# Fitting a minibinder to a protein-tyrosine-phosphatase

Let's begin with the surface our binder covers: a patch made mostly of loops, with a few helical residues, on a protein-tyrosine-phosphatase from Mycobacteriales. Every structure and outcome here is a computer prediction, not a measurement.

Here is the target: MPDRLHVTFVCTGNICRSPMGQNIFRHALEDAGLTDQVRVSSCGIGDWHVGEAADVRARTELTSAGYDDEHVAAQLGSEHLSADLLLAMDTGHLAALRDAGVADRSALLRSFDPDADSDDVADPYYGADSDFTDVRMQIEAAMPGLIEWVRTRL

And here is our starting binder, 71 residues long: VTEKEFREIWRTMTRLLHAAKSSEERLARIEEMDFVVSLLAGFFTPAQQEKLAIFLKNAYESARGERPPGQ

Folding the sequences together gives this model.
Amino acid sequence: MPDRLHVTFVCTGNICRSPMGQNIFRHALEDAGLTDQVRVSSCGIGDWHVGEAADVRARTELTSAGYDDEHVAAQLGSEHLSADLLLAMDTGHLAALRDAGVADRSALLRSFDPDADSDDVADPYYGADSDFTDVRMQIEAAMPGLIEWVRTRL
Amino acid sequence: VTEKEFREIWRTMTRLLHAAKSSEERLARIEEMDFVVSLLAGFFTPAQQEKLAIFLKNAYESARGERPPGQ
Repeated sequence: MPDRLHVTFVCTGNICRSPMGQNIFRHALEDAGLTDQVRVSSCGIGDWHVGEAADVRARTELTSAGYDDEHVAAQLGSEHLSADLLLAMDTGHLAALRDAGVADRSALLRSFDPDADSDDVADPYYGADSDFTDVRMQIEAAMPGLIEWVRTRL
Repeated sequence: VTEKEFREIWRTMTRLLHAAKSSEERLARIEEMDFVVSLLAGFFTPAQQEKLAIFLKNAYESARGERPPGQ
């Protein structure tokens, strides 16, 4: 059996932005009938939160919008570096992926949203609930482009 | 400031708190940021000022509540 296409989301600590990306994309894949063809993970550049659930504010935003909130934080490792696509939440994460030698398989998440007004999904950690809503909406806006990309690679 | 400039300020402030090696150092950086934001308040729109106030409040609580910053 061929291995599933692997897509991973990368942020700093893997408790806010990248778990939201992971779980929203899993939902989009289910809606598209693609769950058997694509494996999704997420990770953080840092190790501060390894083993923790997603931030409670990210989990609340996910569940209030009908998404799954299950997650265990992980640090960027060999299993993530082997992904077919590594999605950076901001330009700092993209730079770190380039430094790790995977630039040819890395892209900004928001590059999949043709209407995006910024390269970045801003870090909501010190923000209000509305900053977590912004993160969700920015991720959602990138889903059609990301699903299209997946279909061209299958 | 423009929204693009505000996003870069936000990113920079978050990174500086992330780089602090202790709660004491992080608190000192928050106090410096608070002072600078206060001095330069006129360069921010009312909405930006509100976001910065929330940032600083949450940053103070985080430094005293002992969670690692920024994600």

The binder meets the target through its first helix, its third helix and its C-terminal tail. Mutations are always in the binder, and we compare each candidate with the best design so far, which I'll call the template.

## Arg7Leu and Arg11Pro

With Arg7Leu and Arg11Pro, the predicted interface is far worse than the template's. In the first helix, Arg7 rests against target Ser118, while Arg11 hydrogen-bonds to target Thr91 and forms a salt bridge with target Asp120. The candidate cannot be placed reliably. Proline carries no charge and disrupts helices, which makes it a suspect, but leucine may contribute too.

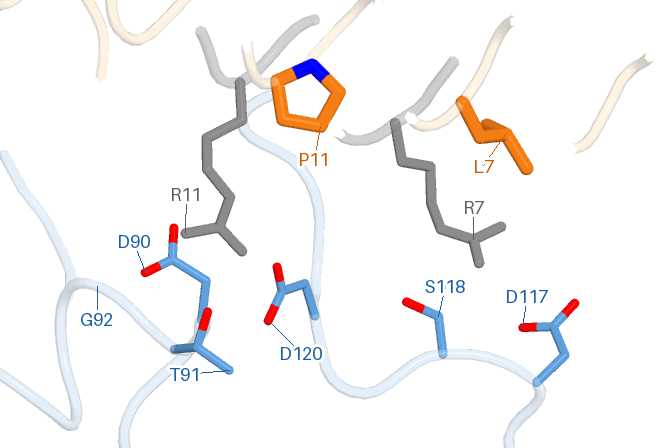
Arg7Leu and Arg11Pro near target Thr91, Ser118 and Asp120, with old side chains gray, new ones orange and target residues blue. These views use one predicted model apiece and draw its polar contacts as dashes; the text counts only contacts that most of the models share.

## Arg7Lys and Thr14Tyr

The expected effect of Arg7Lys and Thr14Tyr on affinity is strongly detrimental. Thr14, also in the first helix, sits against target Asp123 and Tyr126. No trustworthy arrangement emerges for this candidate. Since lysine preserves the charge at position 7, crowding by the tyrosine is a reasonable guess.

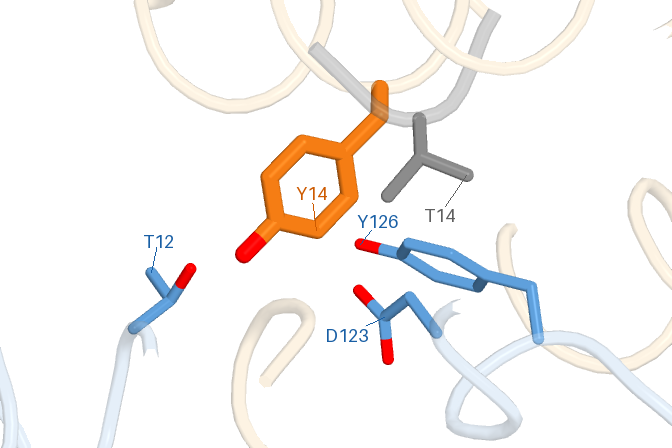
Thr14Tyr beside target Thr12, Asp123 and Tyr126.

## Arg11Lys and Arg15Tyr

When Arg11Lys and Arg15Tyr are introduced, the modelled complex is tighter. Lys11 keeps arginine's bonds to target Thr91 and Asp120. One helical turn along, position 15 has no lasting contact before or after, and binder Gln71 loses its packing against target Cys16. These contacts don't explain the gain. Both mutations go into the template.

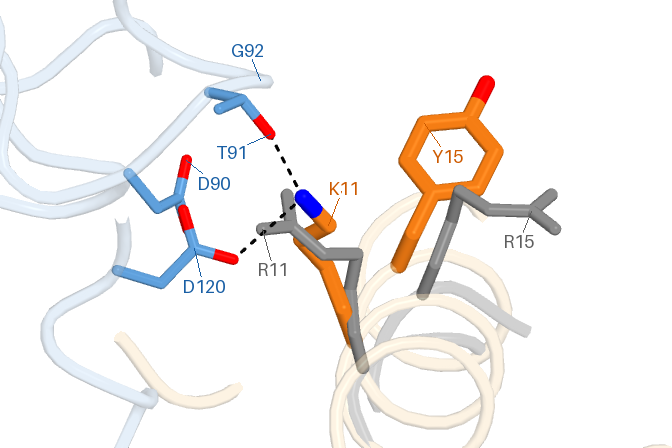
Arg11Lys and Arg15Tyr with target Asp90, Thr91, Gly92 and Asp120.

## Ala59Met and Gln71Trp

With Ala59Met and Gln71Trp in place, predicted binding falls sharply. Ala59, in the third helix, lies against target Tyr126, while Gln71 ends the tail and has no stable partner in this template. Both replacements add bulk, but without a dependable structure we can't say which is poorly tolerated.

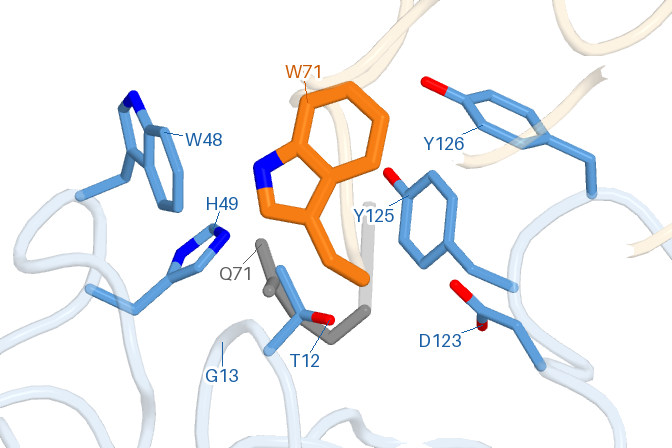
Gln71Trp among target residues including Trp48, His49 and Tyr125.

## Lys11Tyr and Leu17Asn

Introducing Lys11Tyr and Leu17Asn greatly decreases the computed affinity. Tyrosine cannot reproduce Lys11's salt bridge to target Asp120, and polar asparagine replaces a leucine that leans on target Tyr126. The first helix may therefore lose two kinds of grip at once, although the candidate's placement is too uncertain to tell.

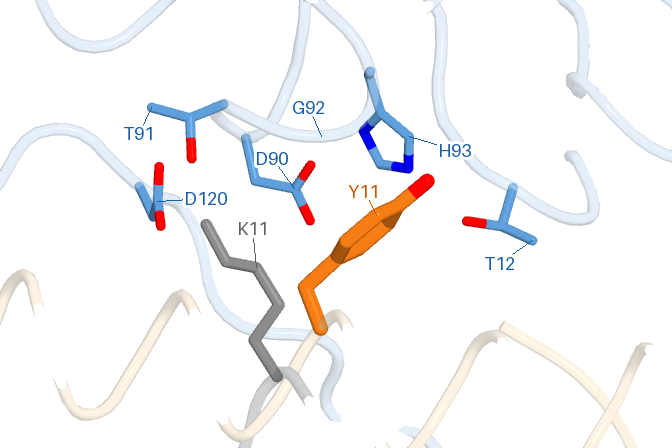
Lys11Tyr near target Asp90, Thr91, His93 and Asp120.

## Trp10Glu and His18Asn

For Trp10Glu with His18Asn, the modelled interface is much poorer than the template's. Trp10 hydrogen-bonds to the backbone of target Asp123 and covers target Gly127; glutamate instead puts a negative charge near target Asp131. His18 touches target Thr12, whereas asparagine only grazes target Asp123 and Tyr126. Binder Arg7 also loses its packing. Repulsion and lost contact plausibly share the blame.

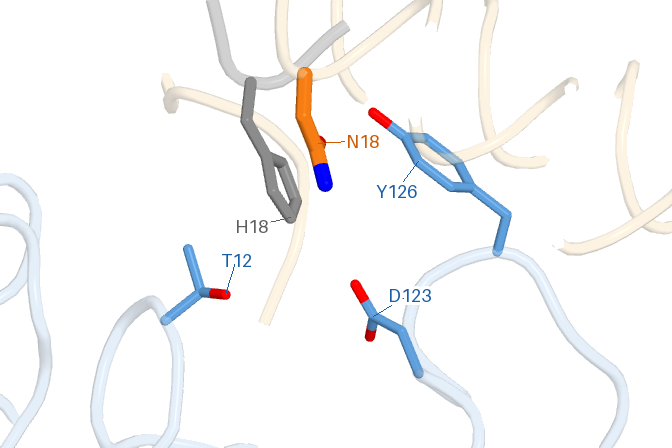
His18Asn with target Thr12, Asp123 and Tyr126.

## Lys51Asp and Phe55Ala

We expect Lys51Asp and Phe55Ala to be highly detrimental to affinity. In the third helix, Lys51 forms a salt bridge with target Asp131, and Phe55 meets target Tyr126. We get no reliable complex, but reversing the charge and removing the ring would presumably undo both interactions.

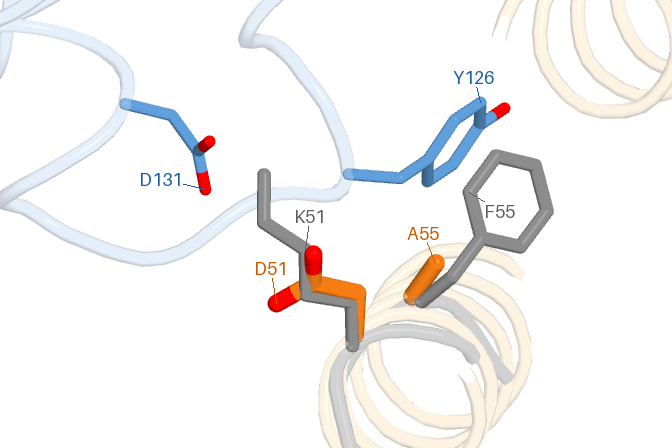
Lys51Asp and Phe55Ala laid onto the template's pose, beside target Tyr126 and Asp131.

## Lys11His and Lys51Ile

Once Lys11His and Lys51Ile are introduced, the complex is predicted to be far weaker. These lysines pair with target Asp120 and Asp131, respectively. Histidine is mostly neutral and isoleucine is nonpolar, so both salt bridges are probably forfeited. Where this candidate would sit remains unclear.

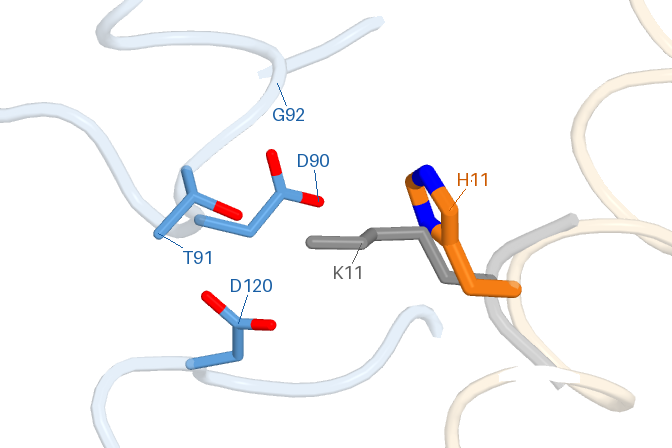
Lys11His near target Asp90, Thr91, Gly92 and Asp120.

## Ala59Ile

With Ala59Ile alone, computed binding drops steeply. Alanine offers target Tyr126 just a methyl group, and with isoleucine there the binder finds no convincing position. My inference is that space is tight, which would also fit the earlier candidate carrying methionine here.

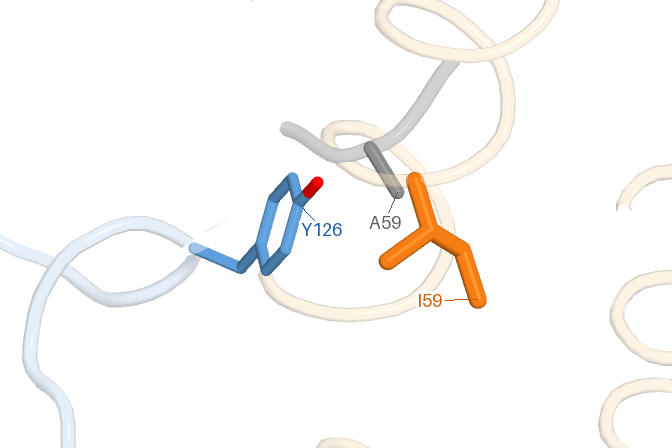
Ala59Ile beside target Tyr126.

## His18Met and Phe55Trp

Bringing in His18Met and Phe55Trp decreases the predicted affinity. Met18 keeps histidine's contact with target Thr12 and adds target Trp48, while Trp55 meets target Tyr126 as phenylalanine does. The contacts give no clear reason for the loss. Notice that touching more of the target need not improve a design.

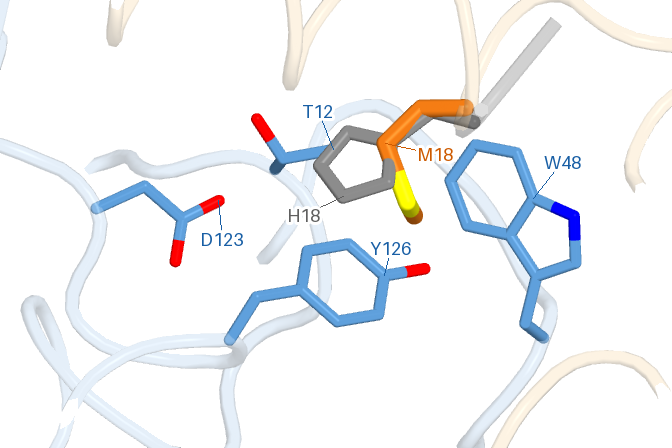
His18Met with target Thr12, Trp48, Asp123 and Tyr126.

## Phe35Tyr and Gln71Asp

The expected effect of Phe35Tyr and Gln71Asp on affinity is beneficial. Position 35, in the second helix, has no persistent target contact with either ring. But where Gln71 lacks a stable partner, Asp71 nestles against target Cys11 and makes backbone-to-backbone hydrogen bonds with target Asn14, Ile15 and Cys16. It also engages target Arg17 through a salt bridge and a hydrogen bond to that residue's backbone.

Backbone amides beside an arginine are a classic home for an anion, which may outweigh the nearby negative charge of target Asp123. That is an attractive explanation, though this pair cannot assign the credit. We carry both mutations forward.

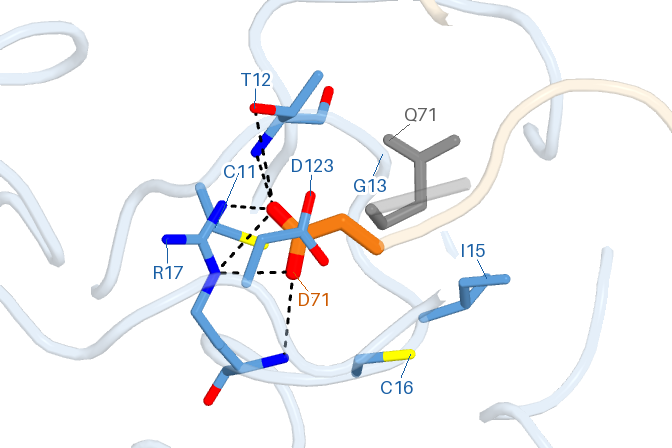
Gln71Asp among target Cys11, Ile15, Cys16, Arg17 and Asp123.

## Ala28Glu

For Ala28Glu, the modelled interface is about as good as the template's. Neither side chain at this second-helix position holds a contact with the target, so the added charge probably has little to act on. We keep alanine.

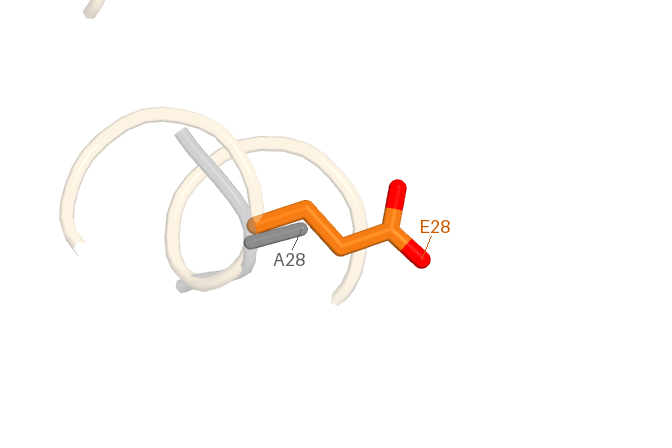
Ala28Glu, with no target residue close enough to draw.

## Asn58Thr and Asp71Asn

When Asn58Thr and Asp71Asn go in together, the computed complex is much weaker. Asn58, in the third helix, hydrogen-bonds to the backbone of target Tyr126 and Gly127; threonine retains only the packing against that tyrosine. Neutral Asn71 rests against target Gly13 and Ile15, without aspartate's hydrogen bonds or salt bridge. Either loss could matter, and a new backbone hydrogen bond between binder Phe55 and target Tyr126 evidently doesn't compensate.

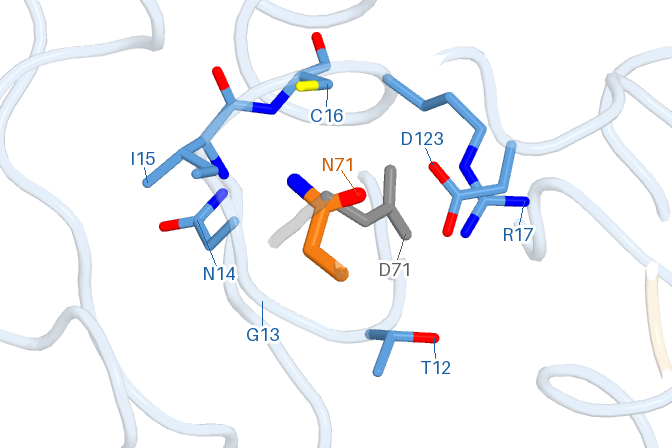
Asp71Asn near target Gly13, Ile15, Cys16 and Arg17.

## Lys51Tyr

With Lys51Tyr in place, predicted binding falls a long way. The salt bridge to target Asp131 disappears, and tyrosine merely brushes that residue and target Ser130. Binder Arg7 and Asp71 also lose some contact. Here position 51 changes alone, and together with the aspartate and isoleucine candidates, it suggests that the positive charge matters.

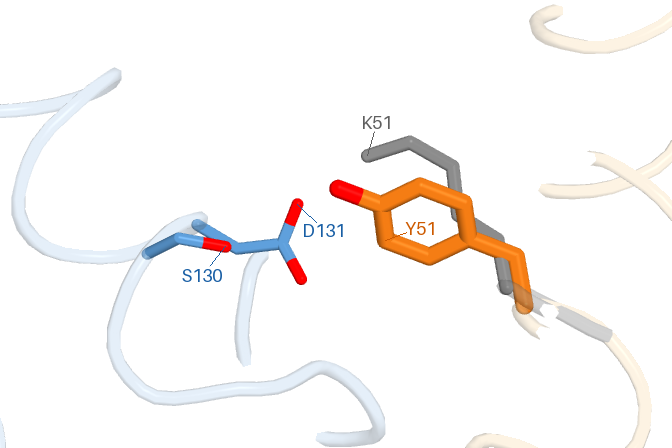
Lys51Tyr beside target Ser130 and Asp131.

## His18Ala

Introducing His18Ala greatly increases the predicted affinity. Histidine sits against target Thr12, whereas alanine only skims target Thr12 and Trp48. Now look along the helix: binder Lys11 and Tyr15 both gain packing against target Asp90, and Tyr15 hydrogen-bonds to it, although binder Thr14 loses touch with target Tyr126.

Perhaps a small side chain lets the whole helix settle more favorably. That would fit the poorer candidates carrying the larger asparagine and methionine, though each had a second mutation. Ala18 joins the template.

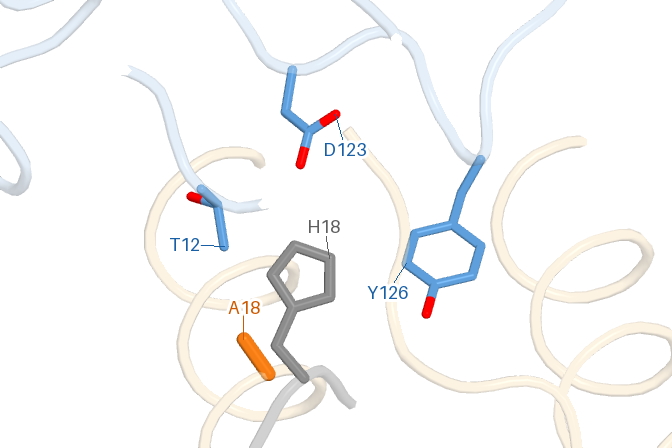
His18Ala with target Thr12, Asp123 and Tyr126.

## Ala59Ile on the Ala18 template

For Ala59Ile in this background, the predicted interface is far worse than the template's. Isoleucine still touches target Tyr126, and contacts even appear elsewhere, linking binder Ala18, Pro68 and Gly70 to target Trp48, Tyr125 and His49, respectively. None of that explains the drop, but the same result in two backgrounds supports a preference for a small residue.

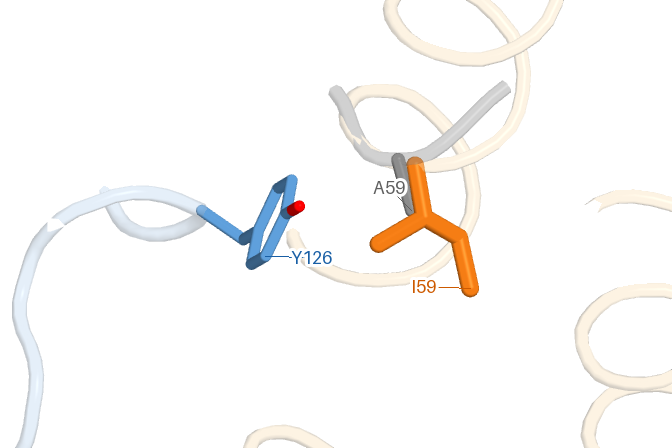
Ala59Ile next to target Tyr126.

## Tyr35Phe and Gly65Ala

The computed effect of Tyr35Phe and Gly65Ala on affinity is favorable. Neither position makes a sustained target contact, before or after. Elsewhere, binder Ala18 gains packing against target Trp48, and the backbones of binder Pro68 and Gly70 hydrogen-bond to target Tyr125 and His49. Binder Ile54 loses target Gly127, and binder Asp71 loses its backbone bond to target Asn14.

We just saw those same gains with Ala59Ile, so they cannot be the whole explanation. Alanine may steady the third helix better than glycine, but we can't separate that from restoring phenylalanine. We keep both mutations.

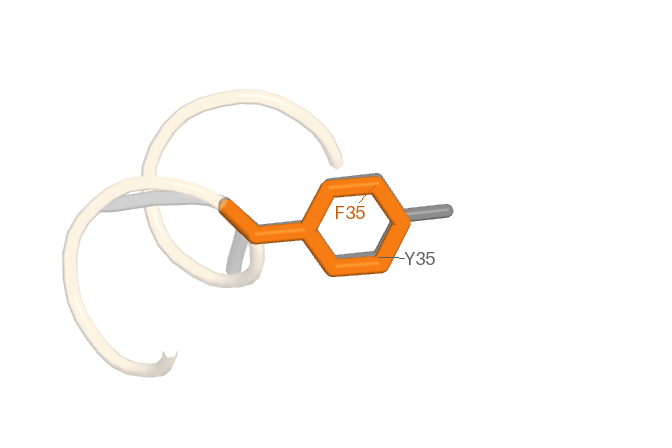
Tyr35Phe, with no target residue near enough to show.

## What this target wants from a binder

That last candidate is the best overall, predicted to bind far better than the start. It differs by Arg11Lys, Arg15Tyr, His18Ala, Gly65Ala and Gln71Asp.

Here is its sequence: VTEKEFREIWKTMTYLLAAAKSSEERLARIEEMDFVVSLLAGFFTPAQQEKLAIFLKNAYESARAERPPGD

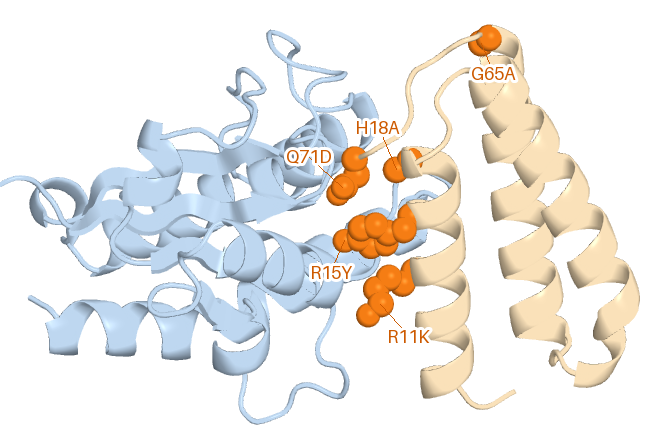
The whole final complex, with the target pale blue, the binder pale orange and side chains that differ from the start as orange spheres.

So what do the predictions favor? First, matched charges: lysines at binder positions 11 and 51 facing target Asp120 and Asp131, and aspartate at 71 reaching target Arg17 and the adjoining loop backbone. Position 51 has the cleanest evidence.

Second, they favor a close fit around target Tyr126, supplied by binder Leu17, Phe55, Asn58 and Ala59, with the asparagine also bonding to the target's backbone. Aromatics that can hydrogen-bond extend the interface: binder Trp10 reaches the backbone of target Asp123, and binder Tyr15 reaches target Asp90 and His93. Most of these were changed only in pairs, so their individual worth is less certain.

Finally, they favor small side chains, with alanine at both 18 and 59. They argue against bulk at those two positions and against giving up the salt bridges. More tentatively, they also discourage proline in the first helix, an acid at position 10 and a large ring at position 14.